Scientist: The target is YbjQ, a UPF0145 protein from Salmonella enteritidis PT4, and its surface mixes greasy side chains with charged ones. How does a nanobody cover the first kind without stranding the second away from water?

The target sequence is: MQFSTTPTLEGQSIVEYCGVVTGEAILGANIFRDFFAGIRDIVGGRSGAYEKELRKAREIAFQELGEQAKALGADAVVGIDIDYETVGKDGSMLMVSVSGTAVKTRR

The starting nanobody is: QVQLVESGGGLVQAGGSLRLSCAASGFTVSRNIMGWYRQAPGKQRELVAAISLAGSTGYADFVEGRFTISRGNAKNTVYLQMNSLSVEDTAVYYCATKLLSRGGELEMYWGQGTQVTVSS

Folding the sequences together gives this model.
């Protein structure tokens, strides 16, 4: 499955618009705020643990996006947008959301 | 349909061990933050352990290194290994997660709980 933020793909023609697809992942930094705030890398700088969580959340969101696109018979997802939003009653959670248009292509 | 089913509770003597399991359906364990909570009689429900998207774990101070949260992604299951149990660990243990509802709000989902009783 090919992903792009652009509306088109160089060297490929869009022959079918299969539909809008989405993916989300939710990370709850506030549940473990004290633990994550105390986590440090070996050199004593900023913790890499939050960055790993964010990267994993993006991976999950794209996996879900790709699964929806595959179910529609698409070859690619174009016009991808990535959003980061605080969610929950007190804003205690972060959501990574991705959206795009599933398409069939021809070279 | 989201469902969480805990098992593995029971009666155990102080110093003993139990392994709790939480079978999940309707969502993917490896794609969500998962937690174990407990509620003793007359007390509020409290967080025991949690596991993050990237597999990092966190524990309440009272755990003192005695419990381990893990997940079996192939089985869509979360575990809590409990060692060196004491009478103060007696409680109903709940598996939980937060998921986005149809209305766009985060909601907490709970299992029915499994009773852990530690005798002296």
């Amino acid at each position: 499955m090919q992903f792009s933020t652009t509306p088109t793909l160089e060297g490929q023609s869009i022959v079918e618009y299969c539909g809008v697809v989405t993916g989300e992942a939710i990370l709850g930094a506030n549940i473990f705020r004290d633990f994550f705030a105390g986590i440090r890398d070996i050199v004593g700088g900023r913790s890499g643990a939050y960055e790993k969580e964010l990267r994993k959340a993006r991976e999950i969101a794209f996996q879900e996006l790709g699964e929806q696109a595959k179910a529609l018979g698409a070859d690619a997802v174009v016009g991808i947008d990535i959003d980061y939003e605080t969610v929950g009653k007190d804003g205690s959670m972060l959501m990574v959301s991705v959206s795009g248009t599933a398409v069939k292509t021809r070279r | 349909q989201v469902q969480l089913v805990e098992s593995g509770g029971g009666l155990v003597q102080a110093g003993g061990s139990l392994r709790l399991s939480c079978a999940a359906s309707g969502f993917t364990v490896s794609r969500n933050i998962m937690g174990w909570y407990r509620q003793a009689p007359g007390k509020q429900r409290e967080l025991v352990a949690a596991i993050s998207l990237a597999g990092s774990t966190g524990y309440a101070d009272f755990v003192e290194g005695r419990f381990t949260i893990s997940r079996g992604n192939a089985k869509n299951t979360v575990y809590l290994q409990m060692n060196s149990l004491s009478v103060e660990d007696t409680a109903v243990y709940y598996c939980a997660t937060k998921l986005l509802s149809r209305g766009g709000e985060l909601e907490m989902y709970w299992g029915q709980g499994t009773q852990v009783t530690v005798s002296s």

Colleague: Every structure and outcome here is computed; none is measured. Numbering runs sequentially along each chain, not by an antibody scheme. At the start, binder CDR2 lies against the helix carrying target E53, CDR1 reaches target E67, and CDR3 rests on hydrophobic strand residues.

Scientist: The first trial is R31Y/N32Y/G104R. Binder R31 touches target I60 and E64 and pairs with E67, while the other two have no steady partner. How would you characterise the impact on the bound state?

Colleague: It is predicted to be destabilised, so the starting design stays. No reliable pose emerges. Losing the salt bridge may contribute, but the three mutations cannot be separated.

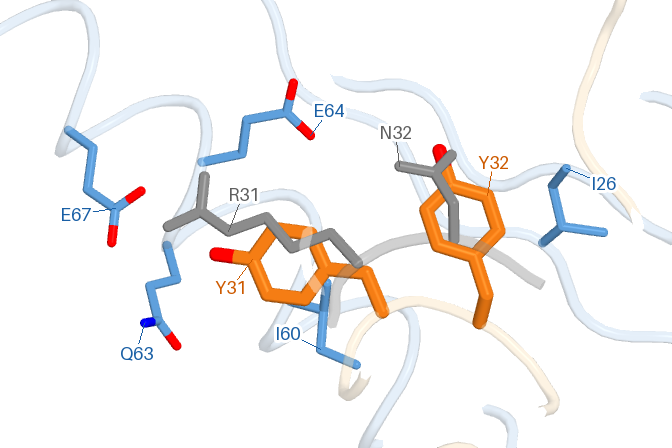
R31Y and N32Y near target I60, E64 and E67, with old side chains gray, new ones orange and target residues blue. In every panel, a dashed line is a polar contact in that particular model; only those that persist from model to model count as bonds in the text.

Scientist: Next is A50I/L53I/A54E in CDR2. Binder A50 touches target F32, L53 nestles among target L27, K56, A57 and I60, and A54 meets target K52, E53 and K56. What happens to binding?

Colleague: Predicted binding decreases sharply, with no dependable pose. Glutamate might be repelled by target E53, or the branched isoleucines might fit poorly.

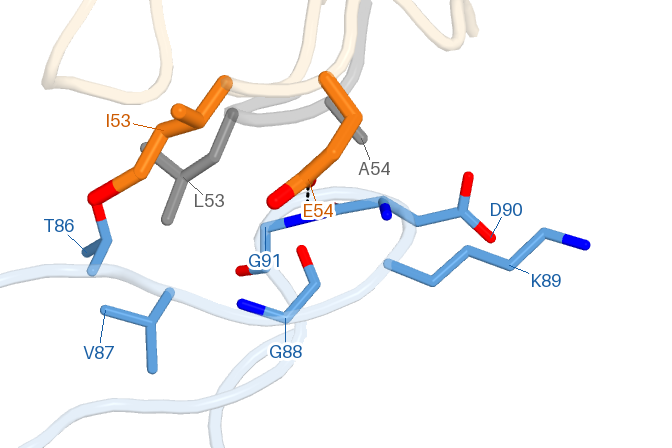
A54E and L53I with target residues T86 to G91, the old binder overlaid on the new pose.

Scientist: Binder M108 in CDR3 has no steady contact. Does M108I weaken or strengthen the association?

Colleague: It does neither in the prediction, and is dropped. The pose shifts, moving binder A50 from target F32 to I31, but the isoleucine finds no partner, which may explain the indifference.

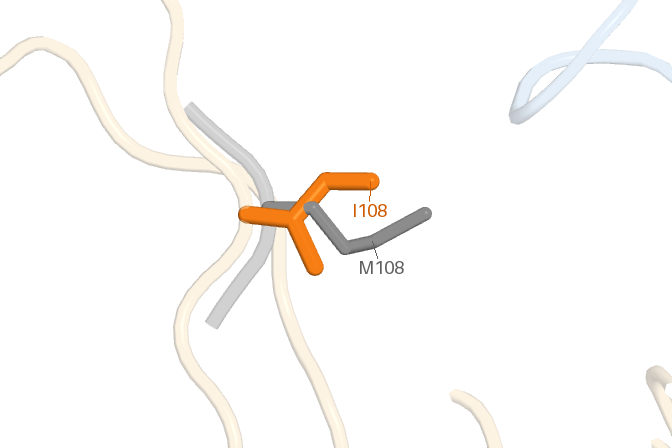
M108I, with no target residue close enough to draw.

Scientist: Say what R31Y/A54S/L106P does to the interaction. Binder R31 pairs with target E67, A54 lies against target E53, and L106 covers target I26, V87 and M93.

Colleague: Nothing notable; the modelled interaction holds, and the starting design stays. In a shifted pose, tyrosine hydrogen-bonds to target Q63, serine adds a hydrogen bond to target E53, and proline meets target G88 and M93. These may offset the lost salt bridge.

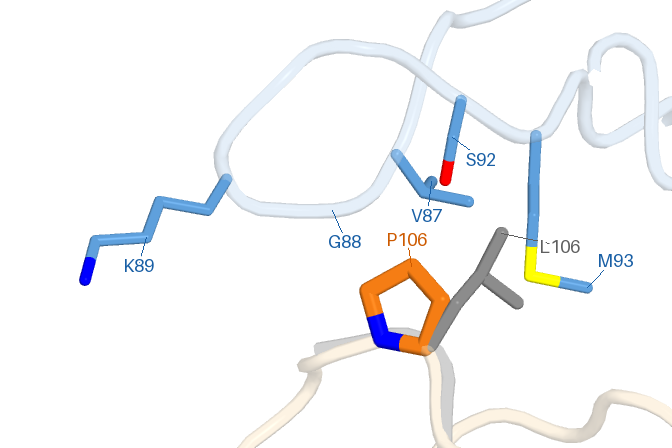
L106P near target V87, G88 and M93, the old binder overlaid on the new pose.

Scientist: How does N32Y/K98R/L106P affect the bound state? Binder N32 has no steady partner, while K98 and L106 in CDR3 both touch target M93.

Colleague: It is predicted to be destabilised. The pose is too uncertain for contacts to explain why.

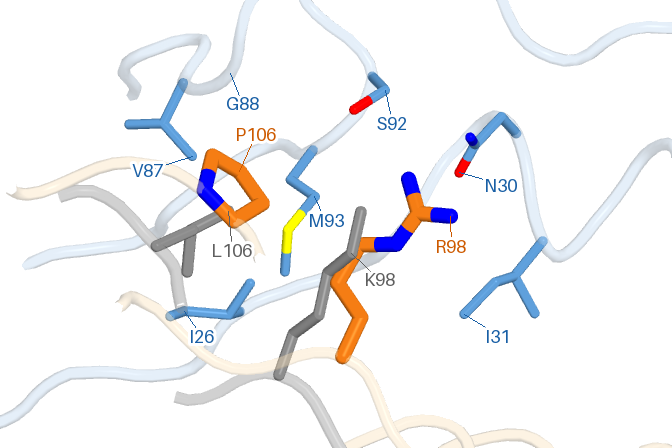
L106P and K98R near target I31, V87 and M93.

Scientist: Suppose K98A comes alone, removing the lysine that leans on target M93. What happens to binding?

Colleague: Predicted binding increases, making this the best design so far. The pose shifts and alanine touches target I31. Binder Y37 hydrogen-bonds to that residue's backbone, while binder A50 and S52 gain target F35 and F36, respectively. Removing a long, charged side chain probably lets these hydrophobic target residues settle against the nanobody.

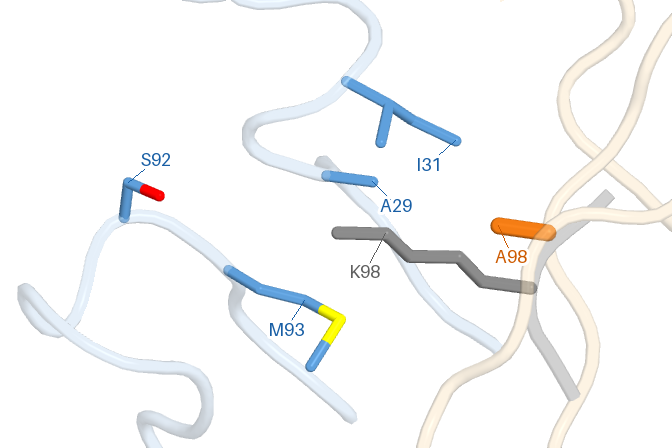
K98A near target A29, I31 and M93.

Scientist: With K98A carried forward, does N32Y/G104R/M108L weaken or strengthen the association? Binder N32 and G104 lack steady partners, and M108 now touches target I31.

Colleague: It does neither in the model, so it is not kept. Arginine forms salt bridges with target E24 and E85, leucine keeps target I31, and tyrosine grazes target E64. Exposed charge pairs may only just repay the cost of shedding water.

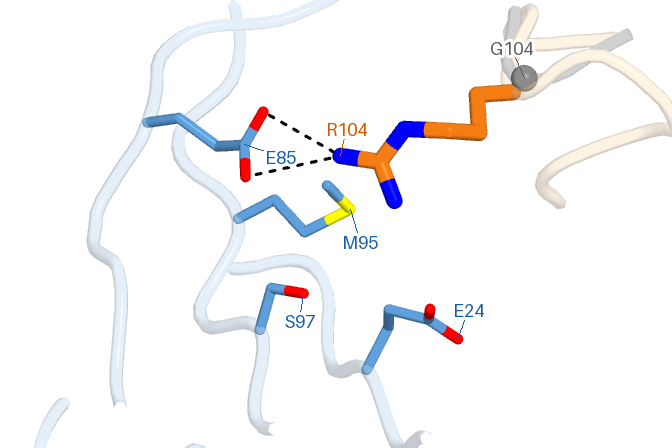
G104R near target E24, E85 and M95.

Scientist: Say what A98K/L100V/M108K does to the interaction. Binder A98 and M108 both touch target I31, and L100 rests on target M95.

Colleague: It loosens the predicted interaction. The pose shifts, and valine keeps target M95 while adding I26. Binder K98 only brushes target F35 and M93, K108 has no steady contact, and Y37 loses its hydrogen bond. That fits target I31 preferring nonpolar neighbours, though neither lysine is isolated here.

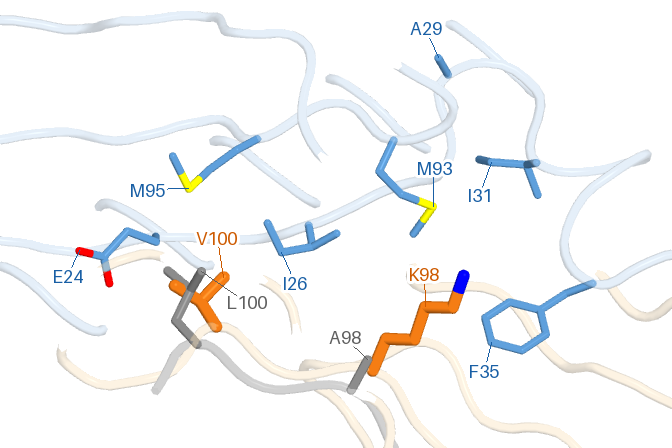
L100V and A98K near target I26, I31, M93 and M95.

Scientist: What is the impact of S52N/G58S/L106M on the bound state? Binder S52 touches target F36 and hydrogen-bonds to target E53, G58 skims target F35, and L106 contacts target M93.

Colleague: It is predicted to be strongly destabilised, leaving no trustworthy pose. Disturbing the serine's hydrogen bond or crowding CDR2 could be responsible, but no contacts confirm either.

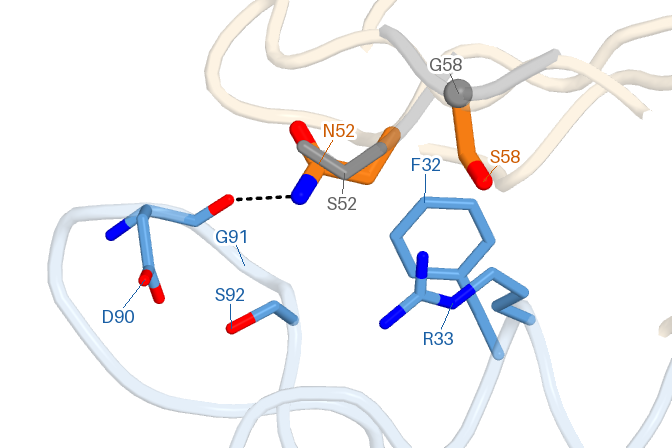
S52N and G58S with target F32, R33 and D90, the old binder overlaid on the new pose.

Scientist: Now take I51F/T97I/M108Y. Binder I51 and T97 only graze target F36 and F32, respectively, while M108 sits against target I31. What happens to binding?

Colleague: Predicted binding stays put, and so does the best design so far. Tyrosine keeps target I31, and the other two remain peripheral. Binder Y37 gains packing against target I31 as binder A98 loses it, perhaps an even trade.

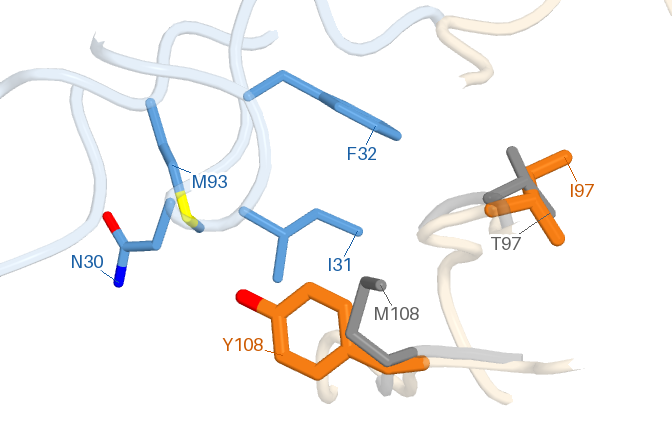
M108Y and T97I near target I31, F32 and M93.

Scientist: Does G35W/S52Y/T57W weaken or strengthen the association? Binder G35 brushes target F32, S52 contacts target F36 and E53, and T57 has no steady partner.

Colleague: Neither, by prediction, so it is set aside. In a shifted pose, binder W35 reaches target M93 and W57 reaches target V43, while the new tyrosine hydrogen-bonds to the target I31 backbone. Binder Y37 loses its bond there, and binder I33 and L47 leave target F32. The aromatics seem to exchange one set of contacts for another.

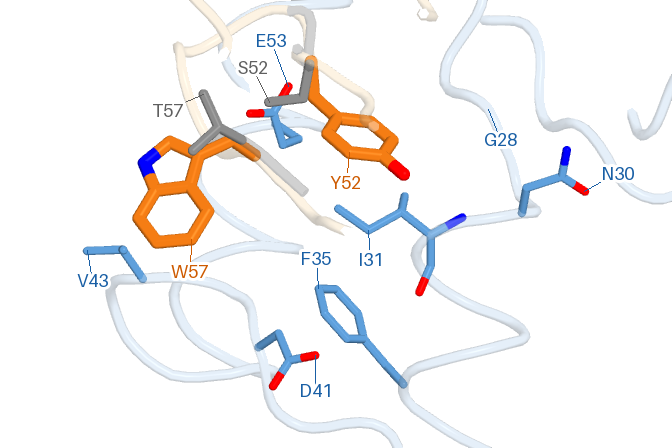
S52Y and T57W near target I31, V43 and E53.

Scientist: Say what R31K does to the interaction. This CDR1 arginine lies on target I60 and pairs with target E67.

Colleague: It loosens the modelled interaction. Lysine keeps both contacts, so they do not explain the loss. Farther off, binder L47 and A50 lose target F32, suggesting that arginine helps position the binder in a way charge alone does not.

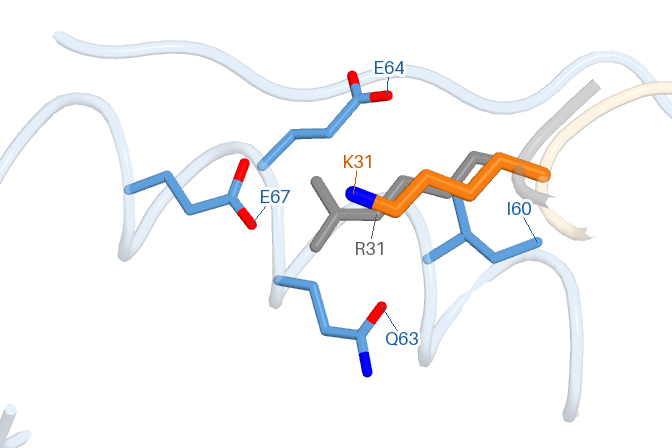
R31K near target I60, E64 and E67.

Scientist: How would you characterise the bound state after S56N/L106P/M108I? Binder S56 hardly reaches target E53, L106 touches target M93, and M108 touches target I31.

Colleague: It is predicted to be stabilised, and all three join K98A in the best design so far. Asparagine hydrogen-bonds to target E53, proline covers target G88 and M93, and isoleucine keeps target I31. The amide's longer reach and a stiffer CDR3 may both help, but no single mutation can take the credit.

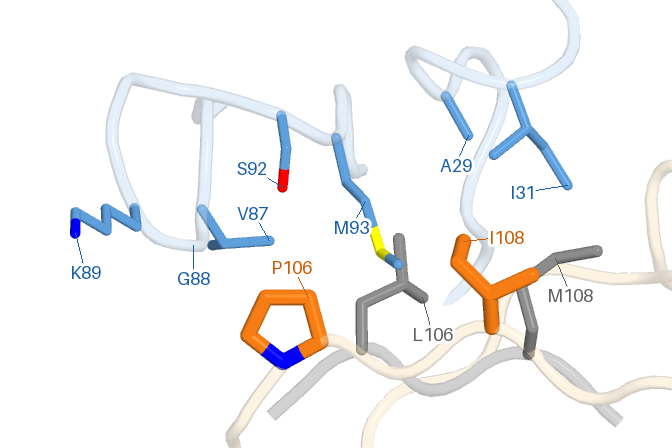
L106P and M108I near target I31, G88 and M93.

Scientist: On that design, what happens to binding with I33M/G35I/N56I? Binder I33 contacts target L27, G28 and F32, G35 skims target F32, and N56 bonds to target E53.

Colleague: Predicted binding decreases. Methionine loses target L27, although binder I35 now rests on target F32. Binder I56 reaches target F36 and A49, but its side chain cannot hydrogen-bond, and binder Y37 loses its bond too. The added hydrophobic contact apparently fails to cover those losses.

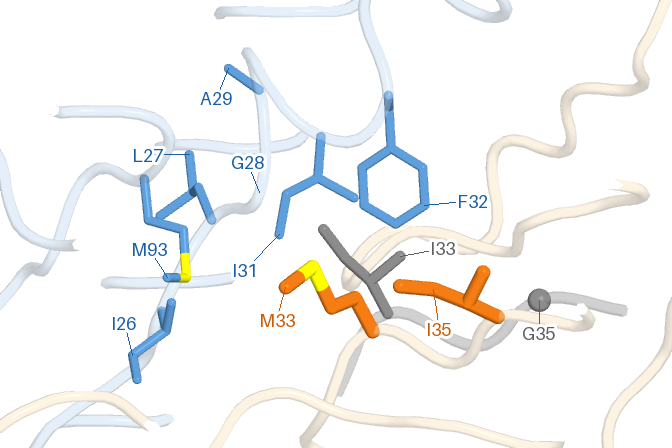
I33M and G35I near target L27, G28 and F32.

Scientist: Does S30V/A50F/Y59L weaken or strengthen the association? Binder A50 meets target F32, F35 and F36, while S30 and Y59 just brush target I60 and F35, respectively.

Colleague: It is expected to do neither, and is not kept. Phenylalanine holds target F32 and F35 but not F36, valine stays marginal, and leucine has no steady contact. The larger ring seems merely to rearrange the packing.

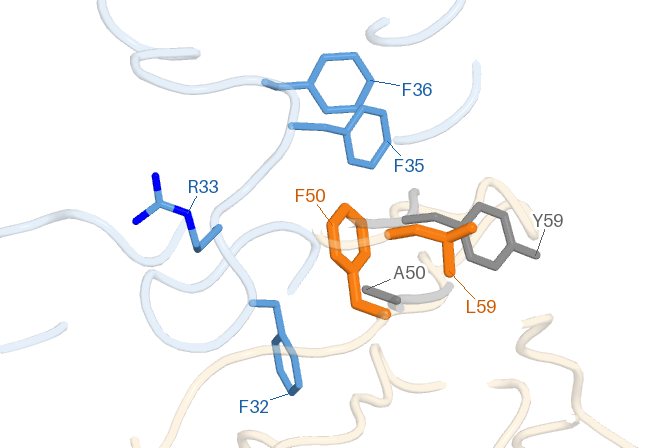
A50F and Y59L near target F32, F35 and F36.

Scientist: Say what A50M alone does, replacing the alanine beside those same target phenylalanines.

Colleague: Nothing notable; the computed interaction holds, and alanine stays. Methionine touches the same rings, while neighbouring contacts reshuffle. This position appears to accept larger nonpolar side chains without profiting from them.

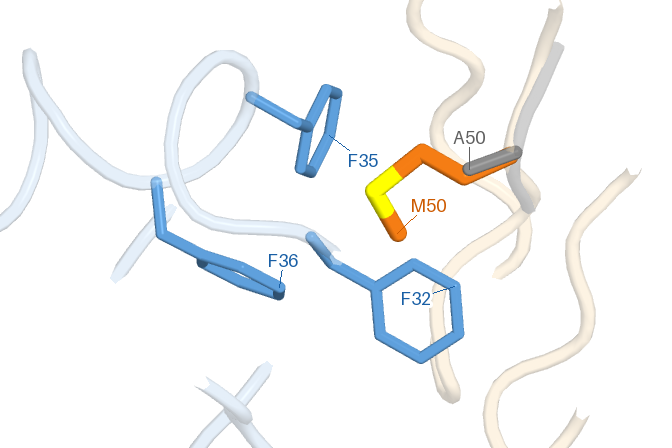
A50M near target F32, F35 and F36.

Scientist: How does V29I/L99T/E105Y affect the bound state? Binder V29 in CDR1 and E105 in CDR3 lack steady partners, and L99 grazes target I26.

Colleague: It is predicted to be stabilised, so all three are carried forward. The contacts do not explain it: threonine still only grazes target I26, the others find no partner, and binder L100 loses target M95. An effect on loop shape or overall charge is possible.

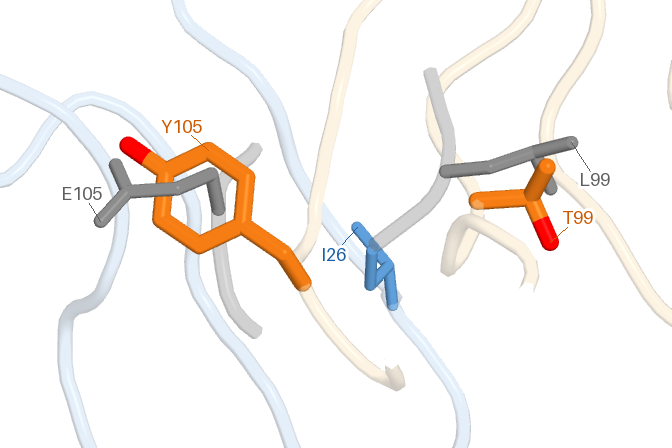
E105Y and L99T with target I26.

Scientist: What happens to binding with L53D/A54D/T99I? Binder L53 sits among target L27, K56, A57 and I60, and A54 touches target K52. Both make backbone hydrogen bonds to target E53, while binder T99 skims target I26.

Colleague: Predicted binding decreases greatly, and no credible pose remains. Despite the nearby target lysines, the aspartates would probably bury charge in a hydrophobic site and repel target E53.

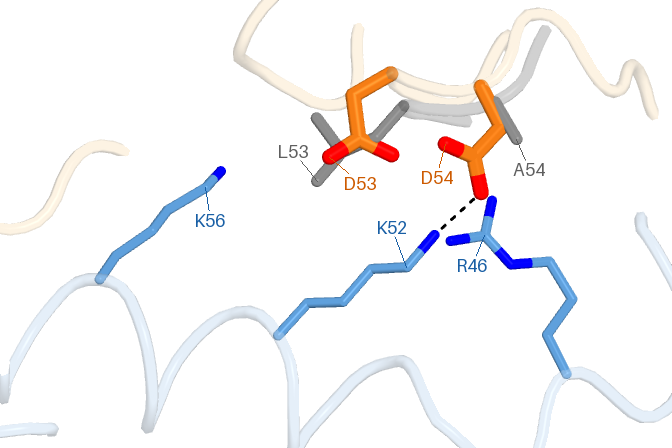
L53D and A54D with target R46, K52 and K56, the old binder overlaid on the new pose.

Scientist: Binder M34 in CDR1 has no steady contact. Does M34F weaken or strengthen the association?

Colleague: It does neither in the prediction, so methionine stays. The ring only brushes target F32, probably too lightly to matter.

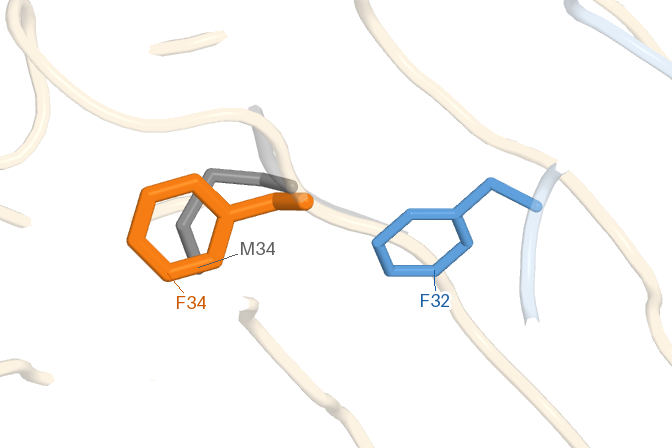
M34F near target F32.

Scientist: Which design is best overall?

Colleague: The one carrying V29I/S56N/K98A/L99T/E105Y/L106P/M108I. It is predicted to bind far better than the start, with moderate confidence in its modelled interface.

Its sequence is: QVQLVESGGGLVQAGGSLRLSCAASGFTISRNIMGWYRQAPGKQRELVAAISLAGNTGYADFVEGRFTISRGNAKNTVYLQMNSLSVEDTAVYYCATATLSRGGYPEIYWGQGTQVTVSS

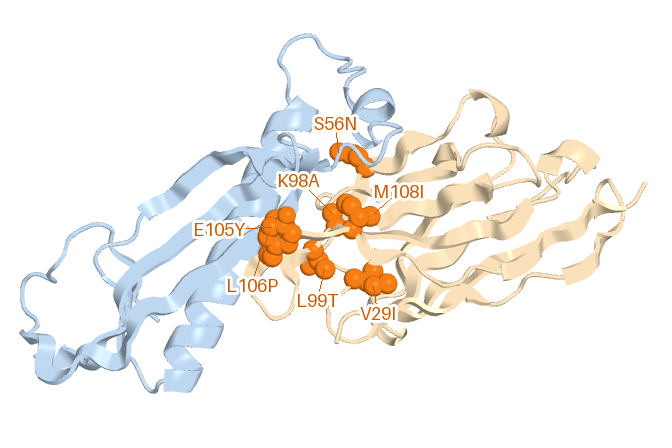
The whole final complex, with the target pale blue, the binder pale orange and side chains that differ from the start as orange spheres.

Scientist: So what does this target want from a binder?

Colleague: The predictions favor a hydrophobic anchor with neutral hydrogen-bond donors beside it. Binder L53 sits between target L27 and the helix bearing A57 and I60, with a small residue at binder position 54. Binder S52, N56 and the CDR2 backbone engage target E53. At binder position 31, arginine is preferred to lysine opposite target E64 and E67.

They also favor nonpolar cover for target I26, I31, F35, V87 and M93, supplied by binder Y37, L47, A50, A98, L100, P106 and I108, with binder I33 on target L27. The clearest single lesson is alanine in place of lysine at binder position 98.

They disfavor long cations there and, judging from combined mutations, acids at binder positions 53 and 54. Extra bulk or peripheral salt bridges can add contacts without improving predicted binding.